Our target is a bacterial protein containing a DUF1499 domain. The site we're looking at is made mostly of loops: a few leucines near the N terminus, a largely hydrophobic turn between two strands, and a loop that mixes leucines with polar residues.

Here is the target: MPLLSLSGQRPTSLGLKKNQLTPCPNTPNCVCSQDPDPGHQIDPLTFEGTPKEAFAKLKTILADTGNAEIIQETRNYIYAEFTSGLMGFVDDVEFYLDNRAKVIQVRSASRLGKSDLGANKSRVKSIQKKLKKA

And here is the starting design, a two-helix minibinder of 66 residues: SYIQFLKYWKKKAKKVYKYYAKKIKKLEDNGGDDDDIQKVIKHYKYKRDEAQIEIYRFQSLIDEQQ

A model of the two together, with the target as the first chain:
Amino acid sequence: MPLLSLSGQRPTSLGLKKNQLTPCPNTPNCVCSQDPDPGHQIDPLTFEGTPKEAFAKLKTILADTGNAEIIQETRNYIYAEFTSGLMGFVDDVEFYLDNRAKVIQVRSASRLGKSDLGANKSRVKSIQKKLKKA
Amino acid sequence: SYIQFLKYWKKKAKKVYKYYAKKIKKLEDNGGDDDDIQKVIKHYKYKRDEAQIEIYRFQSLIDEQQ
């Protein structure tokens, strides 16, 4: 039986606007470190070393993740799609290298549905662990 | 129909969850502290948890149809 994809349409609201990631919609399947709503807030990614080195390490982490694909990359911004599940659900994950705050701001959001059982938050925490270790 | 499609795949995700849950239990019931066995258990737990997330994603979409 061929599997049908539930990848959905790539959102048009992604990207940086005035050095900020887009706030989350009113659904529990989105977290953002720059979101003013505590219900969507997560800690930004922290790192040792220079911001440039941290962003390069982030790219390596994403490339080594079998279900992640980098869609867009600039000096201070990365957008990646994470594909999971039987039907290819996609979460859209964005990283903004915030040189003023010396962190990587992050947004992780499911394309479809309302519930992710904390998958987006868990993904950010997993990336944080990898970024601090090797 | 779309809701029937979603319910079908939710059921498939539940079967995957049960499969890995049974394999984990069998290994834990028979387990020693063998490193290779512990790595397999960790992998099965990851697959079980992935299936659980899928069940909730399908349920969320089903709820949107109602």
């Amino acid at each position: 039986m061929p599997l049908l994809s539930l990848s959905g349409q790539r959102p048009t609201s992604l990207g940086l606007k005035k050095n900020q990631l887009t706030p989350c919609p009113n659904t529990p399947n989105c977290v953002c470190s720059q979101d003013p709503d505590p219900g969507h807030q997560i800690d930004p990614l922290t790192f040792e070393g220079t911001p440039k080195e941290a962003f390069a390490k982030l790219k390596t982490i994403l490339a080594d993740t079998g279900n992640a694909e980098i869609i867009q990359e600039t000096r201070n911004y990365i957008y990646a799609e994470f594909t999971s599940g039987l039907m290819g659900f996609v979460d859209d994950v964005e990283f903004y290298l915030d040189n003023r705050a010396k962190v990587i701001q992050v947004r992780s959001a499911s394309r479809l549905g309302k519930s992710d059982l904390g998958a987006n938050k868990s993904r950010v925490k997993s990336i944080q662990k990898k970024l601090k270790k090797a | 129909s779309y809701i029937q499609f979603l319910k079908y795949w939710k059921k498939k995700a539940k079967k995957v969850y049960k499969y890995y849950a049974k394999k984990i239990k069998k290994l834990e019931d028979n387990g020693g502290d063998d490193d290779d066995i512990q790595k397999v258990i960790k992998h099965y737990k990851y697959k079980r948890d992935e299936a659980q997330i899928e069940i909730y994603r399908f349920q969320s979409l089903i709820d949107e149809q109602q």

From the binder's first helix, F5 rests on target L4 and L6, and W9 on target M87. The second helix lies across target F89 and reaches L112 and L117. Each mutant is made from the best design so far, which we'll call the parent. Every structure, and every gain, loss or tie, is a computational estimate rather than a measurement.

## Mutant 1: position 64

We begin with E to K at position 64. The glutamate, near the end of the second helix, only grazes target G113 and K114.

With this change, the binder is predicted to hold the target less tightly, so we keep the starting design. The mutant can't be placed reliably on the target. Repulsion between the new lysine and target K114 is one possible reason.

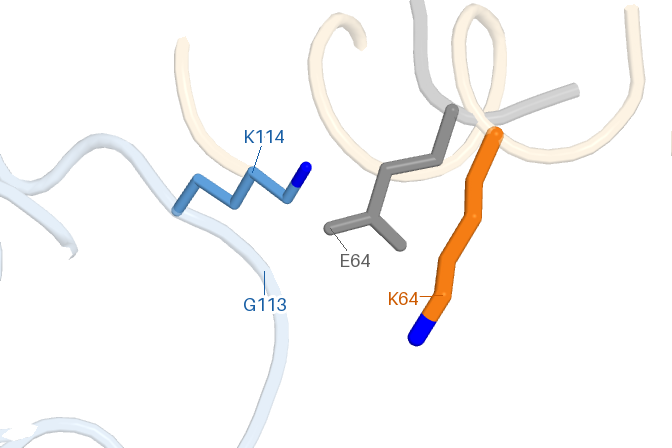
E to K at position 64 beside target G113 and K114, with the old side chain gray, the new one orange and the target's residues blue. Here and below, any dashes link polar atoms that lie close in one sampled model; the text goes by what most predictions agree on, which may be fewer bonds.

## Mutant 2: positions 6 and 8

On the first helix, we have L to K at position 6 and Y to L at position 8. Binder L6 brushes the target's own L6, and Y8 has no consistent partner.

Carrying both changes, the binder is expected to bind worse than the parent, which stays. There is no trustworthy bound structure, and such light original contacts don't explain the loss.

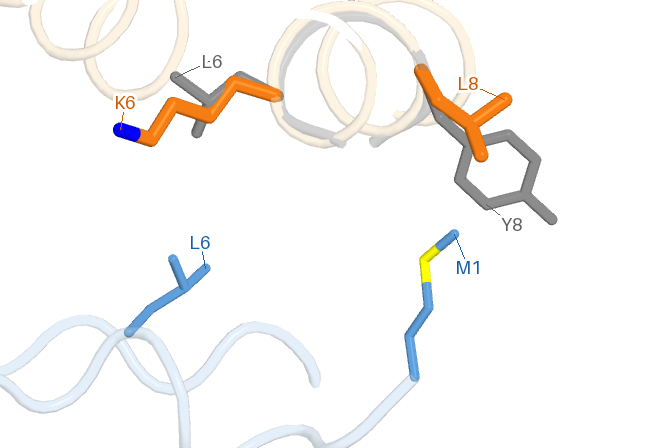
L to K at position 6 and Y to L at position 8, with target M1 and L6.

## Mutant 3: positions 54 and 64

Now take E to Q at position 54 with E to W at position 64. E54 lies against target F89, while E64 skims target G113 and K114.

This variant probably binds worse, according to the prediction, and we set it aside. Its position on the target is uncertain. Losing either negative charge could matter, as could the tryptophan's bulk.

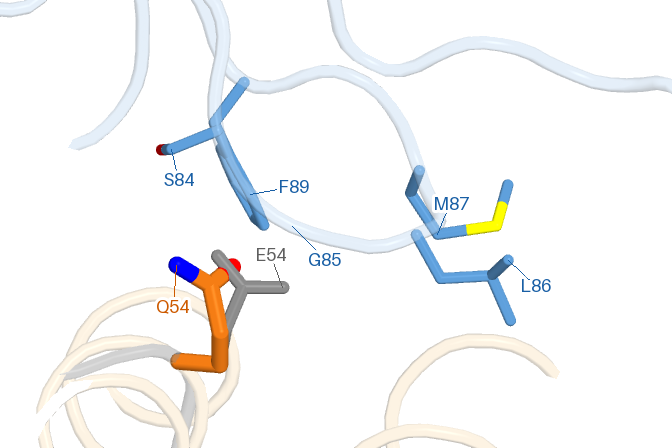
E to Q at position 54, with target S84 through M87 and F89.

## Mutant 4: position 58

Here the change is F to L at position 58. The phenylalanine sits against three hydrophobic target residues, L6, M87 and F89.

What this produces is much tighter predicted binding, and the mutant becomes our parent. Leucine keeps target M87 and F89 but gives up L6. Perhaps the smaller side chain lets the helix settle more comfortably, with fit counting for more than reach.

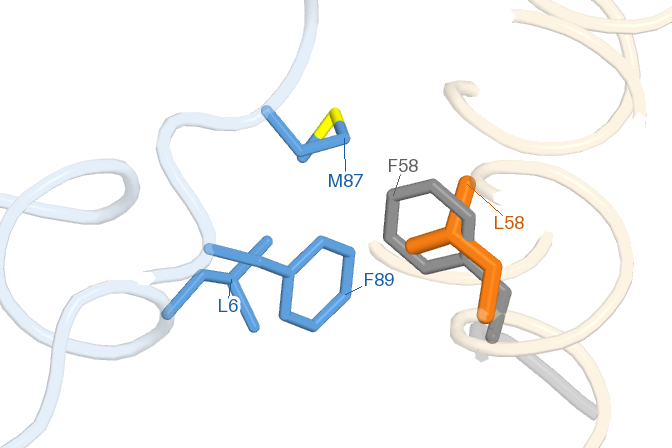
F to L at position 58, with target L6, M87 and F89.

## Mutant 5: position 56

Consider Y to F at position 56, which removes the hydroxyl from a ring resting on target S115 and L117.

If tested, this mutant is expected to come out about level with the parent, so we keep tyrosine. Phenylalanine holds the same partners and adds target D116, suggesting that the ring does the work here.

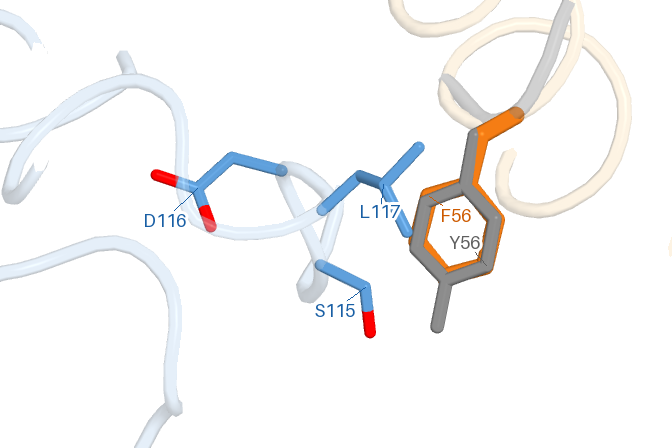
Y to F at position 56, with target S115, D116 and L117.

## Mutant 6: positions 50, 53 and 57

Three changes come together: E to D at position 50, I to T at position 53, and R to P at position 57. E50 just reaches target G85, and I53 covers target L117 and A119. R57 leans on target F89 and forms a salt bridge with D91, close to the target's positively charged R123.

For this variant, the computed strength of binding shrinks sharply, and the parent stands. D50 hydrogen-bonds to the target's G85 backbone, but T53 only grazes target S84 and F89, and P57 keeps F89 without the salt bridge. Proline tends to disrupt helices, which makes it a suspect, alongside the lost isoleucine packing.

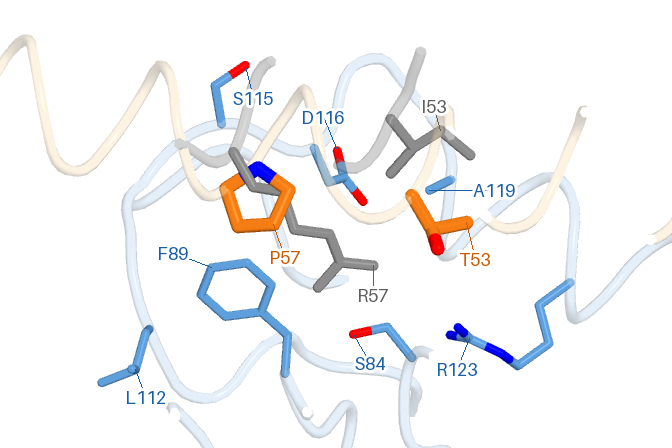
R to P at position 57 and I to T at position 53, amid target residues including S84, F89, A119 and R123.

## Mutant 7: positions 9, 13 and 56

This mutant has W to Y at position 9, A to E at position 13, and Y to R at position 56. W9 meets target M87, A13 brushes target L86, and Y56 covers target S115 and L117.

With these changes, the modelled binder appears to bind far less tightly, and none is kept. No dependable complex emerges. Placing charges beside target leucines may be costly, and so may shrinking the tryptophan.

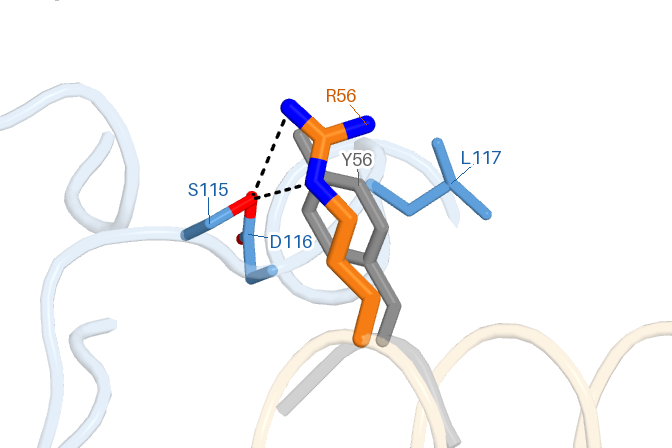
Y to R at position 56, with target S115, D116 and L117.

## Mutant 8: position 60

Next is S to V at position 60. The serine hydrogen-bonds to the backbone of target K114.

Carrying valine, the binder is predicted to bind much like the parent, so serine stays. Valine trades that bond for packing against target G113. Binder Y56 gains a hydrogen bond to target S115, while Q52 and I53 let go of target L117. These shifts may simply cancel.

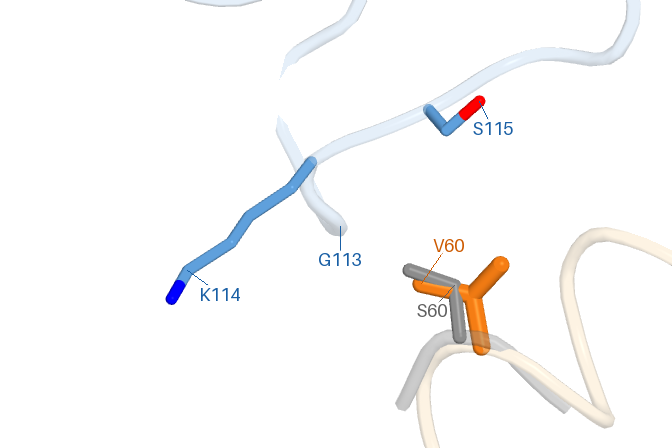
S to V at position 60, with target G113, K114 and S115.

## Mutant 9: position 13

Back on the first helix, we have A to V at position 13, where alanine hardly reaches target L86.

The valine variant binds better in the prediction and becomes the parent. V13 presses against target L86 and M87, plausibly filling space that alanine leaves open. Binder V16 also picks up target L86, and F5 and W9 reach target L4, with F5 leaving target L6.

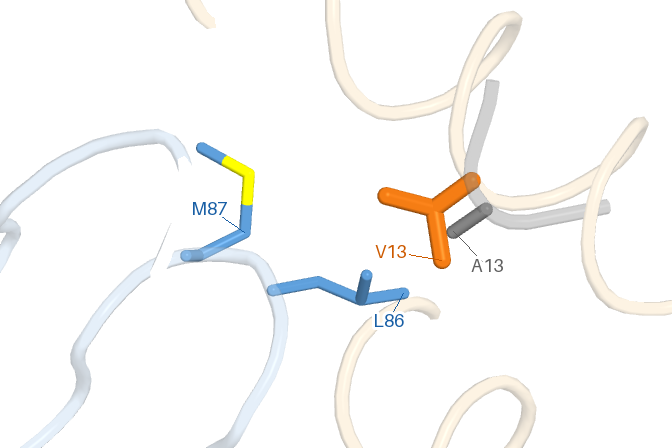
A to V at position 13, with target L86 and M87.

## Mutant 10: positions 50 and 60

Now we pair E to D at position 50 with S to D at position 60. In this parent, both hydrogen-bond to the target's backbone, E50 at G85 and S60 at K114.

What the pair produces is tighter computed binding, and we carry both forward. D50 keeps its bond and adds packing on target S84. D60 nestles against target G113 and S115, bonding to the backbone of K114 and S115 and to the S115 side chain. Binder Y46 also gains a hydrogen bond to target N67. Short carboxylates suit exposed backbone amides, which may explain the gain, though we can't divide the credit.

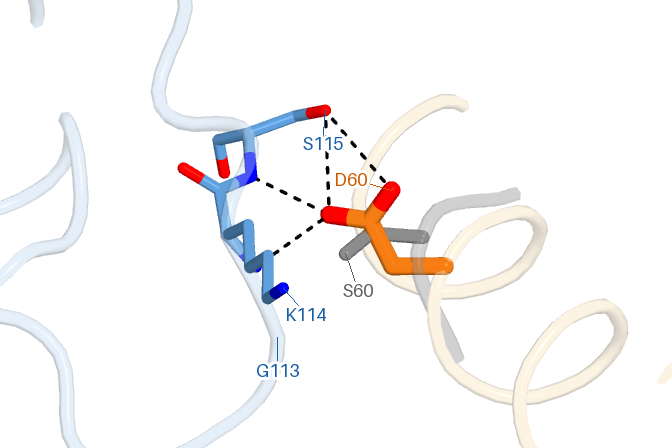
S to D at position 60, with target G113, K114 and S115.

## Mutant 11: position 13

What about V to Y at position 13? The valine is in contact with target L86 and M87.

If tested, this mutant is expected to come out far behind the parent, so valine remains. Tyrosine holds only M87, while binder V16 loses target L86 and F5 loses target L4. The ring is probably too large for a space that valine fills better than alanine.

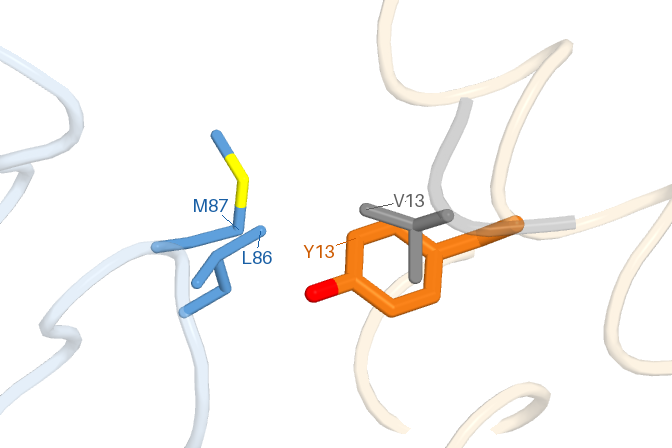
V to Y at position 13, with target L86 and M87.

## Mutant 12: positions 50, 53 and 61

Here we have D to P at position 50, I to V at position 53, and L to A at position 61. D50 engages target S84 and the G85 backbone, I53 lies on target D116 and L117, and L61 on target F89.

For this variant, predicted binding strength falls, and we stay with the parent. V53 keeps its partners, but neither P50 nor A61 holds a steady contact. Those two are the likelier causes, with proline possibly straining the helix too.

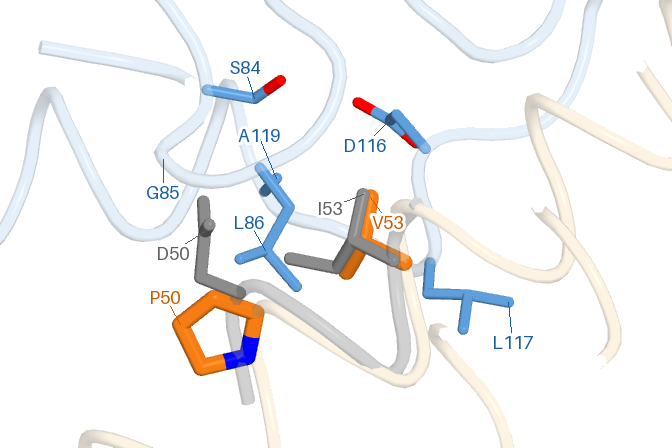
D to P at position 50 and I to V at position 53, with target residues including S84, G85, D116 and L117.

## Mutant 13: positions 54, 56 and 60

Take E to F at position 54, Y to Q at position 56, and D to Y at position 60. By now E54 fits against the target's turn, hydrogen-bonding to S84 and the backbone of L86 and M87. Y56 rests on target L117, and D60 bonds to target K114 and S115.

With all three, the binder is modelled as binding far less tightly, and we drop them. We get no reliable placement, but aromatic rings are unlikely to replace the carboxylates' hydrogen bonds, and glutamine offers leucine less hydrophobic surface.

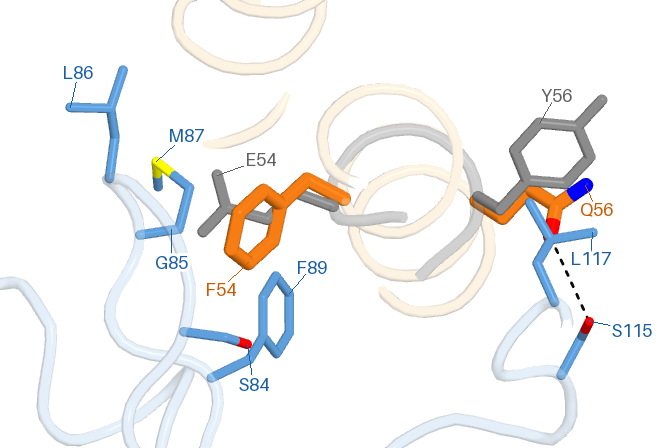
E to F at position 54 and Y to Q at position 56, with target residues including S84, L86, M87 and L117.

## Mutant 14: positions 6 and 9

The changes are L to G at position 6 and W to F at position 9. Binder L6 lightly touches target L6, while W9 spans target L3, L4 and M87.

Carrying these, the binder is predicted to bind much worse than the parent, which we retain. F9 misses target L3, G6 has no stable contact, and binder D50 loses target S84 and G85. The smaller ring could be responsible, or glycine could loosen the helix.

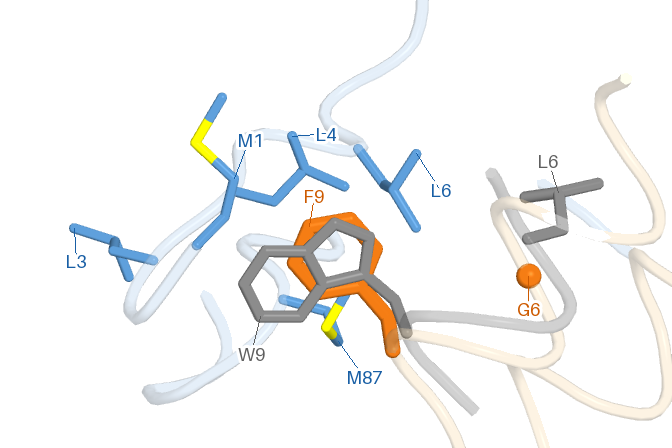
L to G at position 6 and W to F at position 9, with target M1, L3, L4, L6 and M87.

## Mutant 15: positions 16, 46 and 57

This mutant combines V to Y at position 16, Y to F at position 46, and R to I at position 57. V16 touches target L86, and Y46 hydrogen-bonds to target N67. R57 lies on target F89, with a salt bridge to D91 and a hydrogen bond to S110.

The variant binds better, by the computed estimate, and becomes the parent. Y16 bridges target L3 and L86, I57 sits on target F89 and L112, and F46 merely brushes target N67. Added hydrophobic packing seems to outweigh the lost polar bonds, though no single change is isolated.

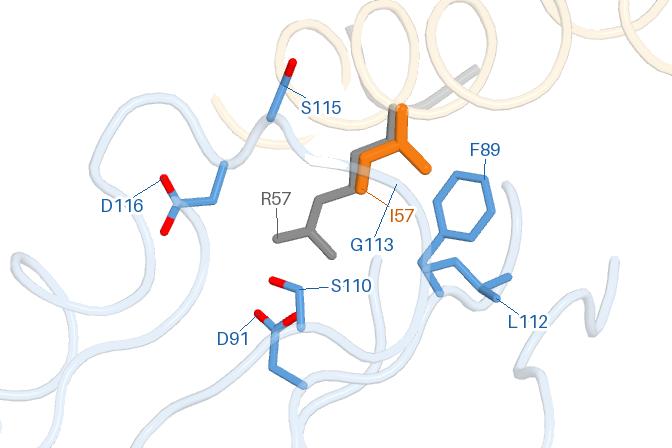
R to I at position 57, with target residues including F89, D91, S110 and L112.

## Mutant 16: position 54

Now consider E to S at position 54. The glutamate contacts target S84, L86, M87 and F89, hydrogen-bonding to S84 and to the L86 and M87 backbone.

What serine produces is weaker predicted binding, so glutamate stays. S54 only skims target M87 and F89. It is presumably too short, and lacks the charge, to hold the turn in the same way.

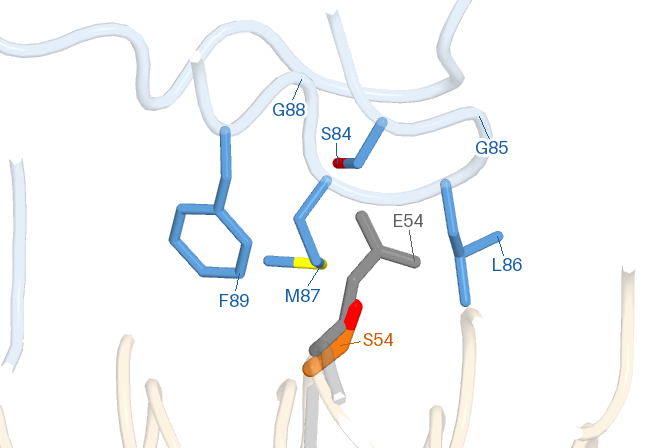
E to S at position 54, with target S84 through F89.

## Mutant 17: positions 16 and 60

Here we pair Y to L at position 16 with D to E at position 60. Y16 lies across target L3 and L86. D60 sits against target G113 and K114, bonding to K114 and S115.

If tested, this mutant is expected to land far behind the parent, and neither change is kept. L16 loses target L3 and scarcely reaches L86. E60 keeps the backbone bonds but loses target G113 and the bond to the S115 side chain. Leucine may be too short, glutamate too long, or both.

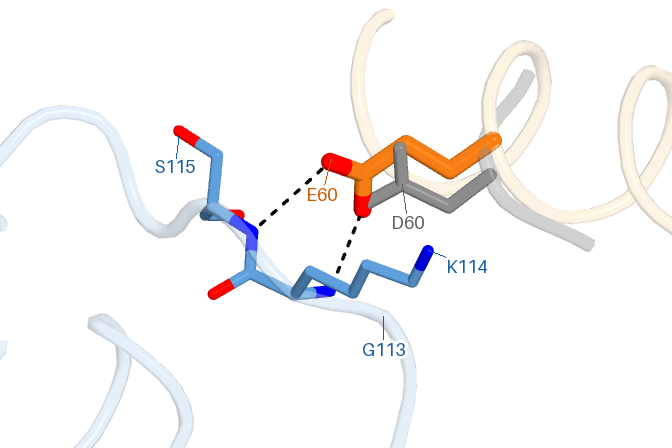
D to E at position 60, with target G113, K114 and S115.

## What this target wants

The best design overall is mutant 15, predicted to bind far better than the start. Its new residues are V13, Y16, F46, D50, I57, L58 and D60.

Here is its sequence: SYIQFLKYWKKKVKKYYKYYAKKIKKLEDNGGDDDDIQKVIKHYKFKRDDAQIEIYILQDLIDEQQ

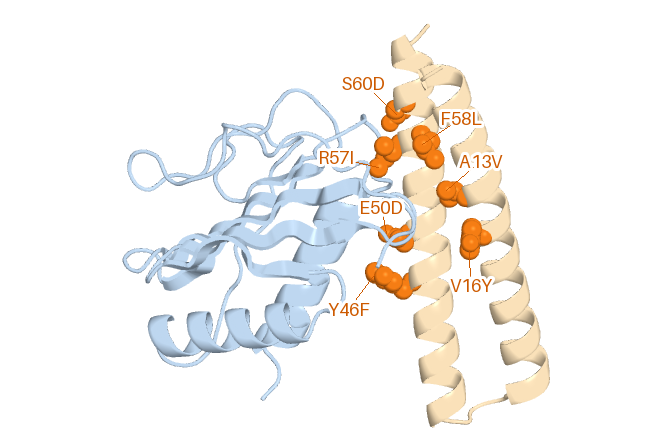
The whole final complex, with the target pale blue, the binder pale orange and the side chains that differ from the start as orange spheres.

The predictions favor hydrophobic side chains of well-matched size around target L86, M87 and F89. The clearest evidence is at binder position 58, where leucine beats phenylalanine, and at 13, where valine beats both alanine and tyrosine. Binder I57 and L61 extend that surface to target L112, and the aromatics F5, W9 and Y16 cover target L3 and L4, though none of these is tested alone. Binder Q52, I53 and Y56 surround target L117, with either tyrosine or phenylalanine serving at 56.

They also favor carboxylates where the target exposes its backbone: binder D50 at target G85, E54 at target L86 and M87, and D60 at target K114 and S115. Of these, only E54 is supported by a single change. The salt bridge to target D91 appears dispensable.

As for what to avoid, the predictions argue directly against aromatic rings at binder positions 13 and 58 and against serine at 54. More tentatively, because the changes come in groups, they disfavor proline or glycine within the helices, smaller residues in place of W9 and Y16, and new charges facing the target's leucine side chains.